Mutating a nanobody against an ATP-cone domain-containing protein

The target is an ATP-cone domain-containing protein from the Microgenomates group.

Target sequence: MNINVLKKGGSTEPFYKDKITRVITAAGLNPQESGTLSETINQWAQSQQDPIPTNQIRNKVLEELQKINPHVADVFIWYEKSKETASDTGPKDLNP

Starting nanobody, numbered sequentially along its chain: EVQLVESGGGLVQAGGSLRLSCVASGITVEDAFLAWYRQPPGNERDWVATIARDEIHYADSVKGRFTVSRDNAKNTLYLQMNSLEPEDTATYYCWDLVRDIWGQGTLVTVSS

This is the structural model for those sequences.
Amino acid sequence: MNINVLKKGGSTEPFYKDKITRVITAAGLNPQESGTLSETINQWAQSQQDPIPTNQIRNKVLEELQKINPHVADVFIWYEKSKETASDTGPKDLNP
Amino acid sequence: EVQLVESGGGLVQAGGSLRLSCVASGITVEDAFLAWYRQPPGNERDWVATIARDEIHYADSVKGRFTVSRDNAKNTLYLQMNSLEPEDTATYYCWDLVRDIWGQGTLVTVSS
């Protein structure tokens, strides 16, 4: 079953873990840890109420990153700040 | 409208060098969260390097051989690739993480 994500502007899109994997890898997490973390987020998302507000997904990702690699977590915070500005005007981008 | 256009790919012998360019429009490279990815033939896209403000990170497989830089006046991101190996053969992509925009890619072929 596809869980949906509620974007800040009110639109929805399906949840996909693949972007989480790409973003946290690009933020500096090694590929094996990225895969494990993104699957943790995926399992957590399946237990949430549909649709999940996108900021809750980003908060959960940050929470898990801080346990594993606080430096990567800091890079992700910068990503979050950039997303807040962009998402007010952004097109569909399939989650965080 | 945001666009990323890669160029600079080609055929090069092992041990050689290439510089890839990613010209951006609709965003400012200086402020952007950008990454290089590559897709070897028949494989998934692999992360190569990221630049976010004043931080640059590299995959272990390219560290010491590849360098990311940018020219803010030309709104261009660069990937300097030195000491190329056949395993570096791939289509290289520039990616804006925040906007989830990819370029069309540029093919690099490294021959033995």

All structures and outcomes here come from computational prediction rather than measurement, and real binding may differ.

Step 1. The template, meaning the best design so far, receives W95S, L97I and D100P in CDR3. Trp95 rests against the target's Arg22 and Val23, and Leu97 against its Ala26 and Tyr79, while Asp100 touches its Lys19 and forms a salt bridge with Arg22. The variant is predicted to bind the target far worse. No reliable complex emerges. Losing a large ring and a charge while constraining the loop with proline could each contribute.

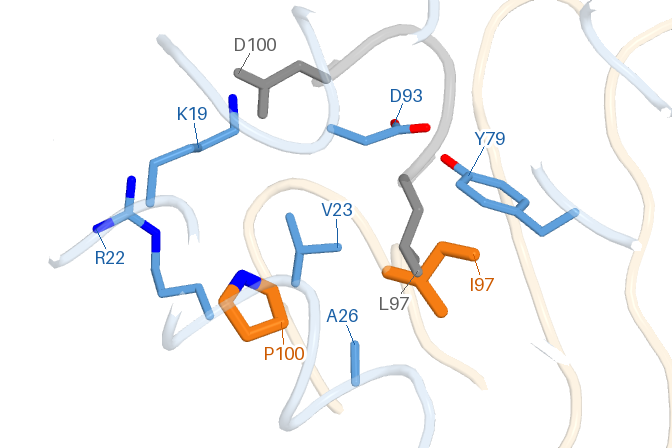
L97I and D100P near target Lys19, Arg22, Ala26 and Tyr79, with old side chains gray, new ones orange and target residues blue. Here and below, any dashes link polar atoms that lie close in one sampled model; the description keeps to bonds found in a majority of the models.

Step 2. F33W enlarges a CDR1 ring lying against the target's Val75, Trp78 and Tyr79, and D100N neutralizes the partner of its Arg22. Where these mutations are made, predicted affinity falls sharply. The binder's placement becomes uncertain. Asparagine keeps aspartate's shape but cannot form a salt bridge, and tryptophan may crowd the site.

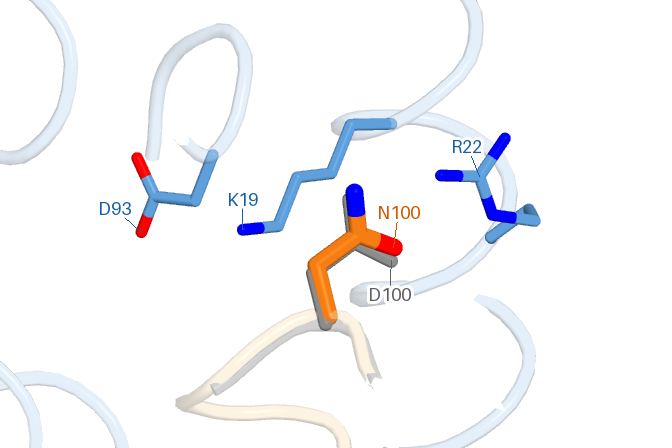
D100N, laid onto the template's pose, near target Lys19, Arg22 and Asp93.

Step 3. F33L replaces the same ring, and E55R reverses the charge of a CDR2 residue that hydrogen-bonds to the target's His71. Next to the template, this variant is predicted to bind better. Leu33 keeps contact with target Trp78 and Tyr79, and Arg55 only grazes His71 and Val75. The binder's His57 now meets target Ala27 and hydrogen-bonds to the backbone of Ala26 and Gly28. CDR2 may be seated more closely, though neither mutation can be credited alone. Both are carried forward.

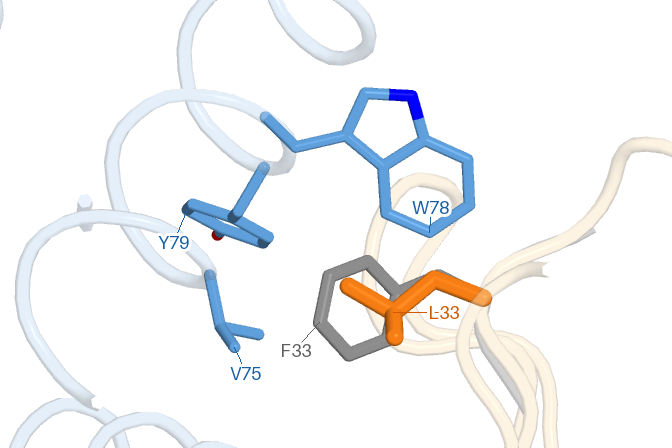
F33L beside target Val75, Trp78 and Tyr79.

Step 4. D100Q changes an aspartate that, in this template, forms salt bridges with the target's Lys19 and Arg22 while sitting near its like-charged Asp93. The variant is predicted to bind far worse. It has no dependable docking position. Since the mutation stands alone, the lost attraction probably outweighs any relief from repulsion.

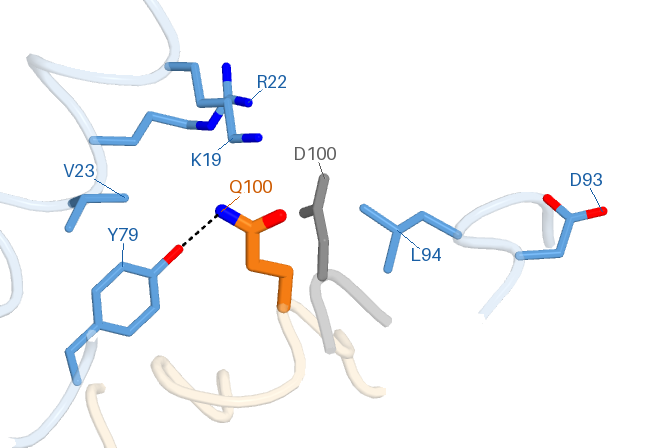
D100Q near target Lys19, Arg22 and Asp93.

Step 5. A52D puts a charge on a CDR2 residue that contacts the target's Trp78, and D100Y puts a ring in place of the acid facing its Lys19 and Arg22. With these mutations, computed affinity drops steeply. The complex is poorly defined. Removing Asp100 could suffice to explain this, so the effect of Asp52 remains unknown.

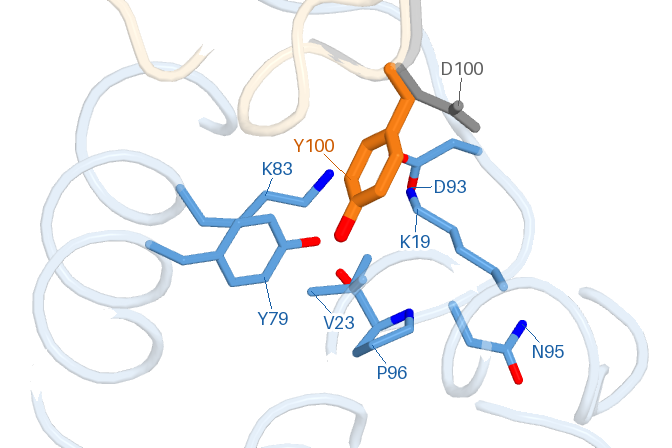
D100Y, laid onto the template's pose, near target Lys19, Tyr79, Lys83 and Asp93.

Step 6. D31K reverses a CDR1 charge that just brushes the target's Trp78, while D100W removes the salt bridges to its Lys19 and Arg22. Compared with the template, the variant is expected to bind far worse. No trustworthy arrangement is found. Aromatic bulk seems a poor substitute for the acid, although Lys31 is not tested separately.

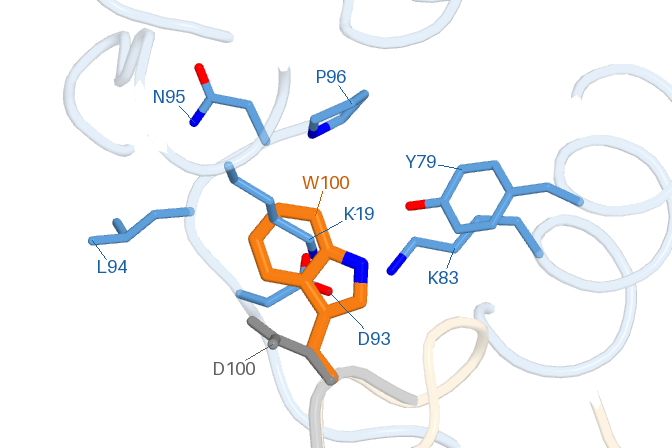
D100W, laid onto the template's pose, near target Lys19, Tyr79, Lys83 and Asp93.

Step 7. H57L replaces a CDR2 histidine that lies against the target's Ala27 and Gly28 and hydrogen-bonds to its backbone from Ala26 to Gly28. The H57L variant is predicted to bind the target better. Leu57 gives up those bonds and simply rests against Ala27. A nonpolar side chain may suit this small hydrophobic surface, and it costs less to strip of water. The mutation joins the template.

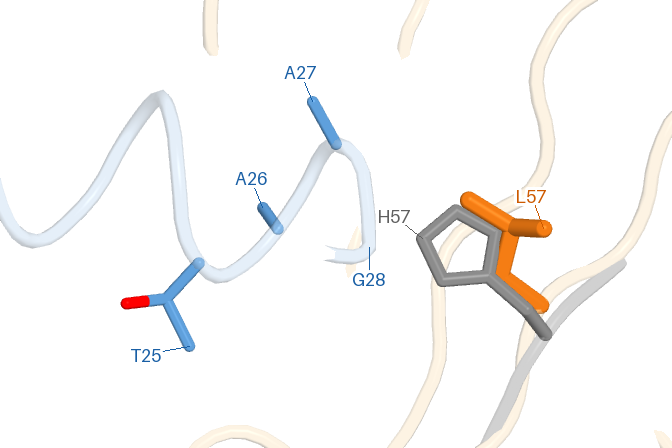
H57L beside target Thr25, Ala26, Ala27 and Gly28.

Step 8. E30S shortens a CDR1 residue that has no lasting contact with the target. Where E30S is made, predicted affinity is roughly preserved. Ser30 also stays clear of the target, which probably explains the indifference. The template keeps Glu30.

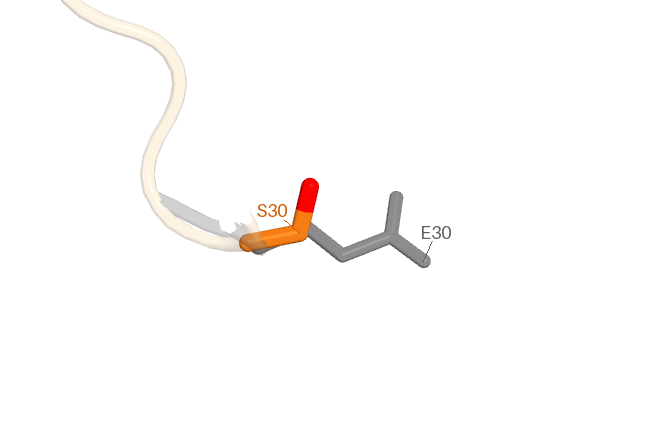
E30S, with no target residue close enough to draw.

Step 9. T28S, L33M and I56E come together. Leu33 contacts the target's Trp78 and Tyr79, whereas Thr28 in CDR1 and Ile56 in CDR2 make no steady contact. Next to the template, the variant is predicted to bind better. Met33 meets the same rings, and Ser28 and Glu56 remain off the interface. The binder's Trp47 gains target Gly28 and Arg55 gains Trp78, while Thr50 loses its packing against Ala26. Flexible methionine may fit the rings more comfortably, but its share is not isolated. All three mutations are kept.

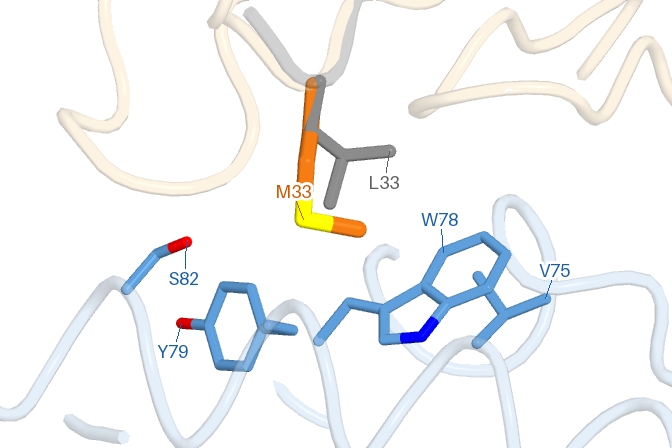
L33M beside target Val75, Trp78, Tyr79 and Ser82.

Step 10. M33I changes the residue against the target's Trp78 and Tyr79, while E30S and the reversion E56I alter positions without steady contacts. The variant is predicted to bind worse. Ile33 still reaches both rings, but the binder's Trp47 loses target Gly28 and Thr50 settles back against Ala26. Since E30S was neutral earlier, the branched isoleucine at 33 or the loss of Glu56 is the likelier cause.

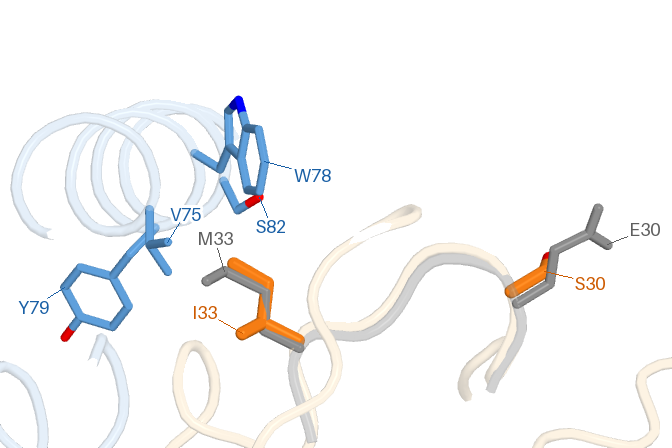
M33I and E30S, with target Val75, Trp78, Tyr79 and Ser82.

Step 11. T50G removes a CDR2 side chain at a hydrogen bond to the target's Ala26 backbone. R99K changes a CDR3 residue with no steady contact, and D100E lengthens the acid facing target Lys19 and Arg22. With these mutations, modelled affinity falls sharply. The binder cannot be placed with confidence. Glutamate may reach too far, but the loss of Thr50 could equally be responsible.

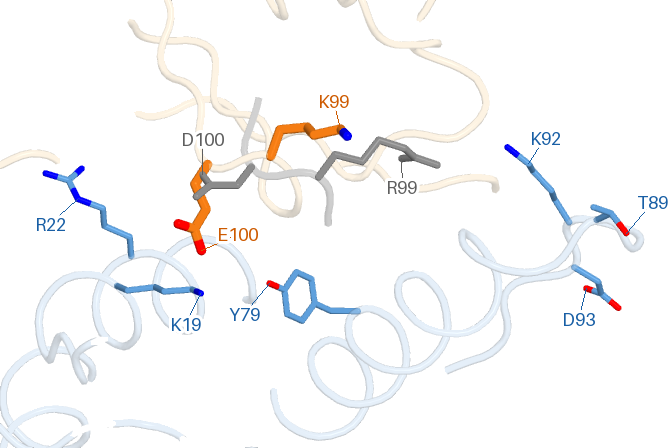
D100E and R99K near target Lys19, Arg22 and Asp93.

Step 12. M33I, L57E and D100S alter the residues that meet, respectively, the target's Trp78 and Tyr79, its Ala27, and its Lys19 and Arg22. Against the template, the variant is expected to bind far worse. Its orientation is unresolved. The salt bridges cannot form, and a charge beside nonpolar Ala27 may add to the cost.

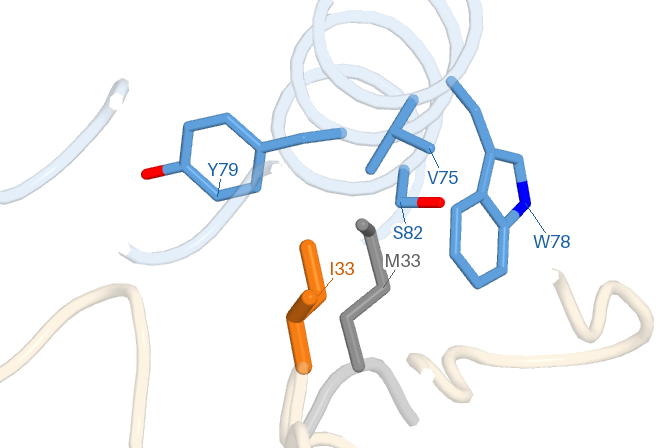
M33I beside target Val75, Trp78, Tyr79 and Ser82.

Step 13. D100S alone shortens and neutralizes the partner of the target's Lys19 and Arg22. The variant is predicted to bind far worse. Ser100 hardly reaches either residue, and the backbone of the binder's Val98 loses its hydrogen bond to target Lys83. This suggests that Asp100 also helps hold the rest of CDR3 in position.

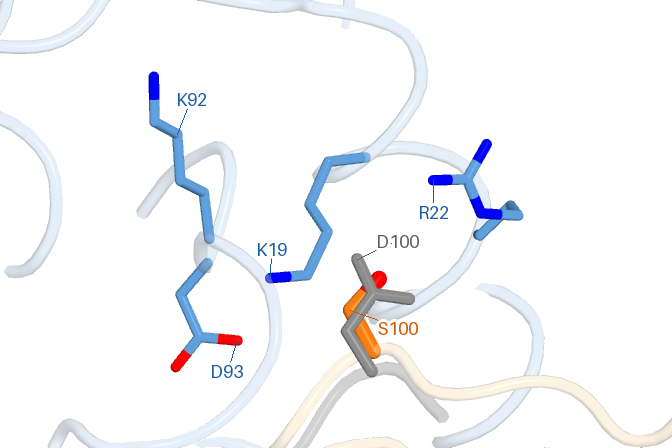
D100S near target Lys19, Arg22, Lys92 and Asp93.

Step 14. D54R reverses a CDR2 charge that only skims the target's Trp78. Where D54R is made, computed affinity stays about level. Arg54 makes no lasting contact, although the binder's Arg55 and Leu57 both pick up target Val75. The position is probably too peripheral for its charge to matter much, and Asp54 stays.

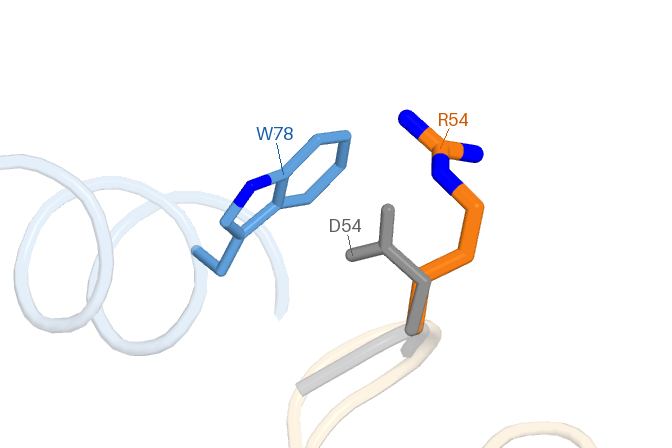
D54R near target Trp78.

Step 15. A35N enlarges a CDR1 residue that lightly touches the target's Ala26. W95G removes the ring against its Arg22 and Val23, and D100F removes the acid paired with Lys19 and Arg22. Next to the template, the variant is predicted to bind far worse. No convincing complex forms. Losing Asp100 may be enough, which leaves the other two costs unknown.

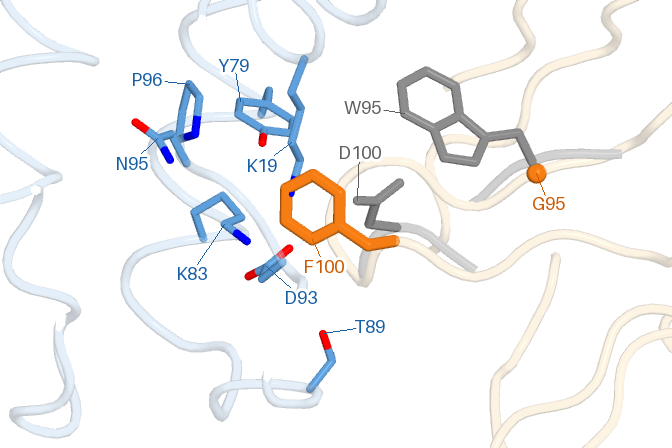
D100F and W95G, laid onto the template's pose, near target Lys19, Tyr79, Lys83 and Asp93.

Step 16. R53Y, D54F and L97F add aromatic rings. In CDR2, Arg53 rests on the target's Trp78 and Asp54 skims it, while Leu97 meets its Ala26 and Tyr79. The variant is predicted to bind worse. Tyr53 and Phe54 both contact Trp78, Tyr53 hydrogen-bonds to target Ser82, and Phe97 keeps leucine's partners. However, the binder's Asp100 loses its salt bridge to Arg22, and Trp47 loses Gly28. The added bulk may shift the binder, giving up more than it gains.

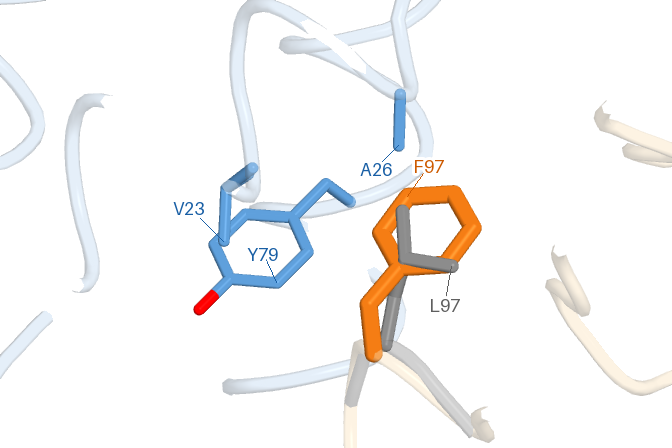
L97F beside target Val23, Ala26 and Tyr79.

Step 17. D54V changes the residue skimming the target's Trp78, and L57N makes the one against its Ala27 polar. With this pair, predicted affinity slips. Val54 has no steady contact, and Asn57 only brushes target Ala27 and Gly28. The binder's Arg55 moves from Trp78 to His71 and Val75, and Trp47 loses Gly28. Weaker nonpolar contact at 57 is a plausible cause, though Val54 may contribute.

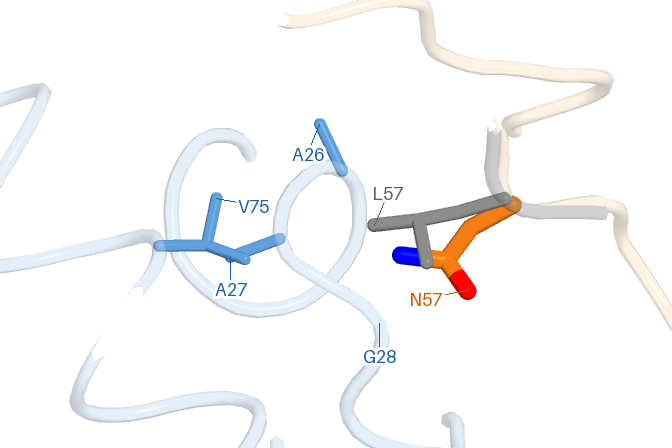
L57N beside target Ala26, Ala27, Gly28 and Val75.

Step 18. T50V swaps a hydroxyl for a methyl group on the residue that hydrogen-bonds to the target's Ala26 backbone. Compared with the template, the variant is expected to bind far worse. It cannot be positioned reliably. Valine is close to threonine in size and shape, so the missing hydrogen bond is the likely reason.

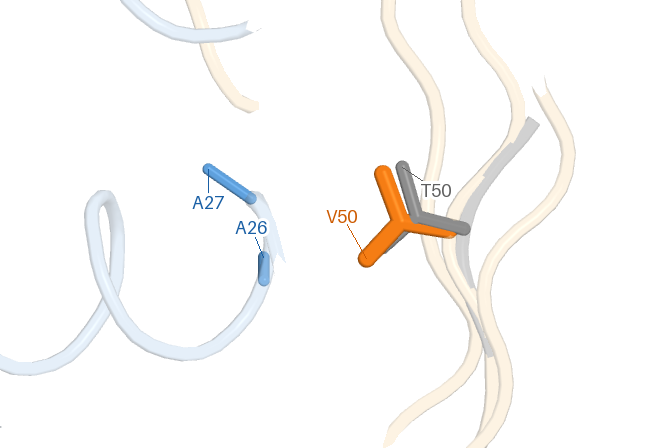
T50V, laid onto the template's pose, beside target Ala26 and Ala27.

Step 19. R55Y replaces an arginine that, in this template, forms a salt bridge with the target's Asp74, hydrogen-bonds to its His71 backbone and lies against Trp78. D100Q removes the acid facing its Lys19 and Arg22. The variant is predicted to bind far worse. Tyr55 contacts His71 and Val75, Gln100 merely rests against Lys19, and the binder's Val98 loses its bond to target Lys83. D100Q was very costly alone, so little can be inferred about Tyr55.

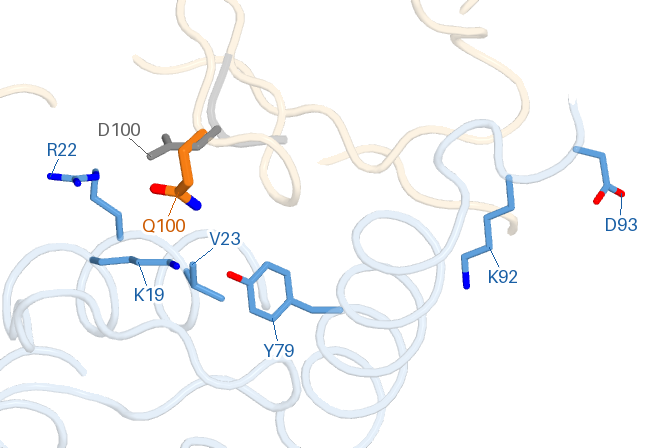
D100Q near target Lys19, Arg22, Tyr79 and Asp93.

The best design is the template from step 9, which differs from the start by T28S, F33M, E55R, I56E and H57L. Its interface is modelled with confidence, and it is predicted to bind far better than the starting nanobody.

Final sequence: EVQLVESGGGLVQAGGSLRLSCVASGISVEDAMLAWYRQPPGNERDWVATIARDRELYADSVKGRFTVSRDNAKNTLYLQMNSLEPEDTATYYCWDLVRDIWGQGTLVTVSS

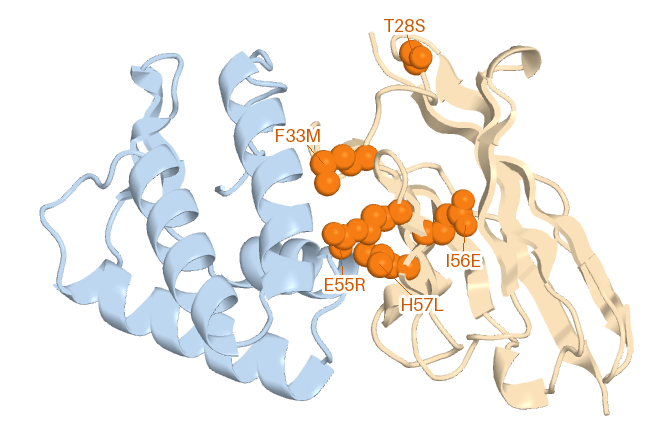
The final complex, with the target pale blue, the binder pale orange and side chains that differ from the start as orange spheres.

Against this target, the predictions most clearly favor keeping two small polar residues on the binder: Asp100, to pair with target Lys19 and Arg22, and Thr50, to hydrogen-bond to the Ala26 backbone. Every variant lacking either fares far worse, and single mutations support both.

The predictions also favor leucine at binder position 57 against target Ala27. With less certainty, since they arrive alongside other mutations, they favor methionine at 33 against target Trp78 and Tyr79, and arginine at 55 beside Asp74.

The rest of the modelled interface is retained rather than tested singly. The binder's Trp95 and Trp102 cover target Arg22, whose backbone bonds to binder Tyr37. Binder Trp47 covers target Thr25, Ala26 and Gly28, binder Leu97 and Val98 meet target Tyr79, and binder Ala52 and Arg53 meet target Trp78.

Binder positions 30 and 54 appear tolerant but offer no predicted gain. The predictions argue against replacing Asp100 or Thr50 and, more tentatively, against a polar residue at 57, isoleucine at 33, or adding rings at 53, 54 and 97 together.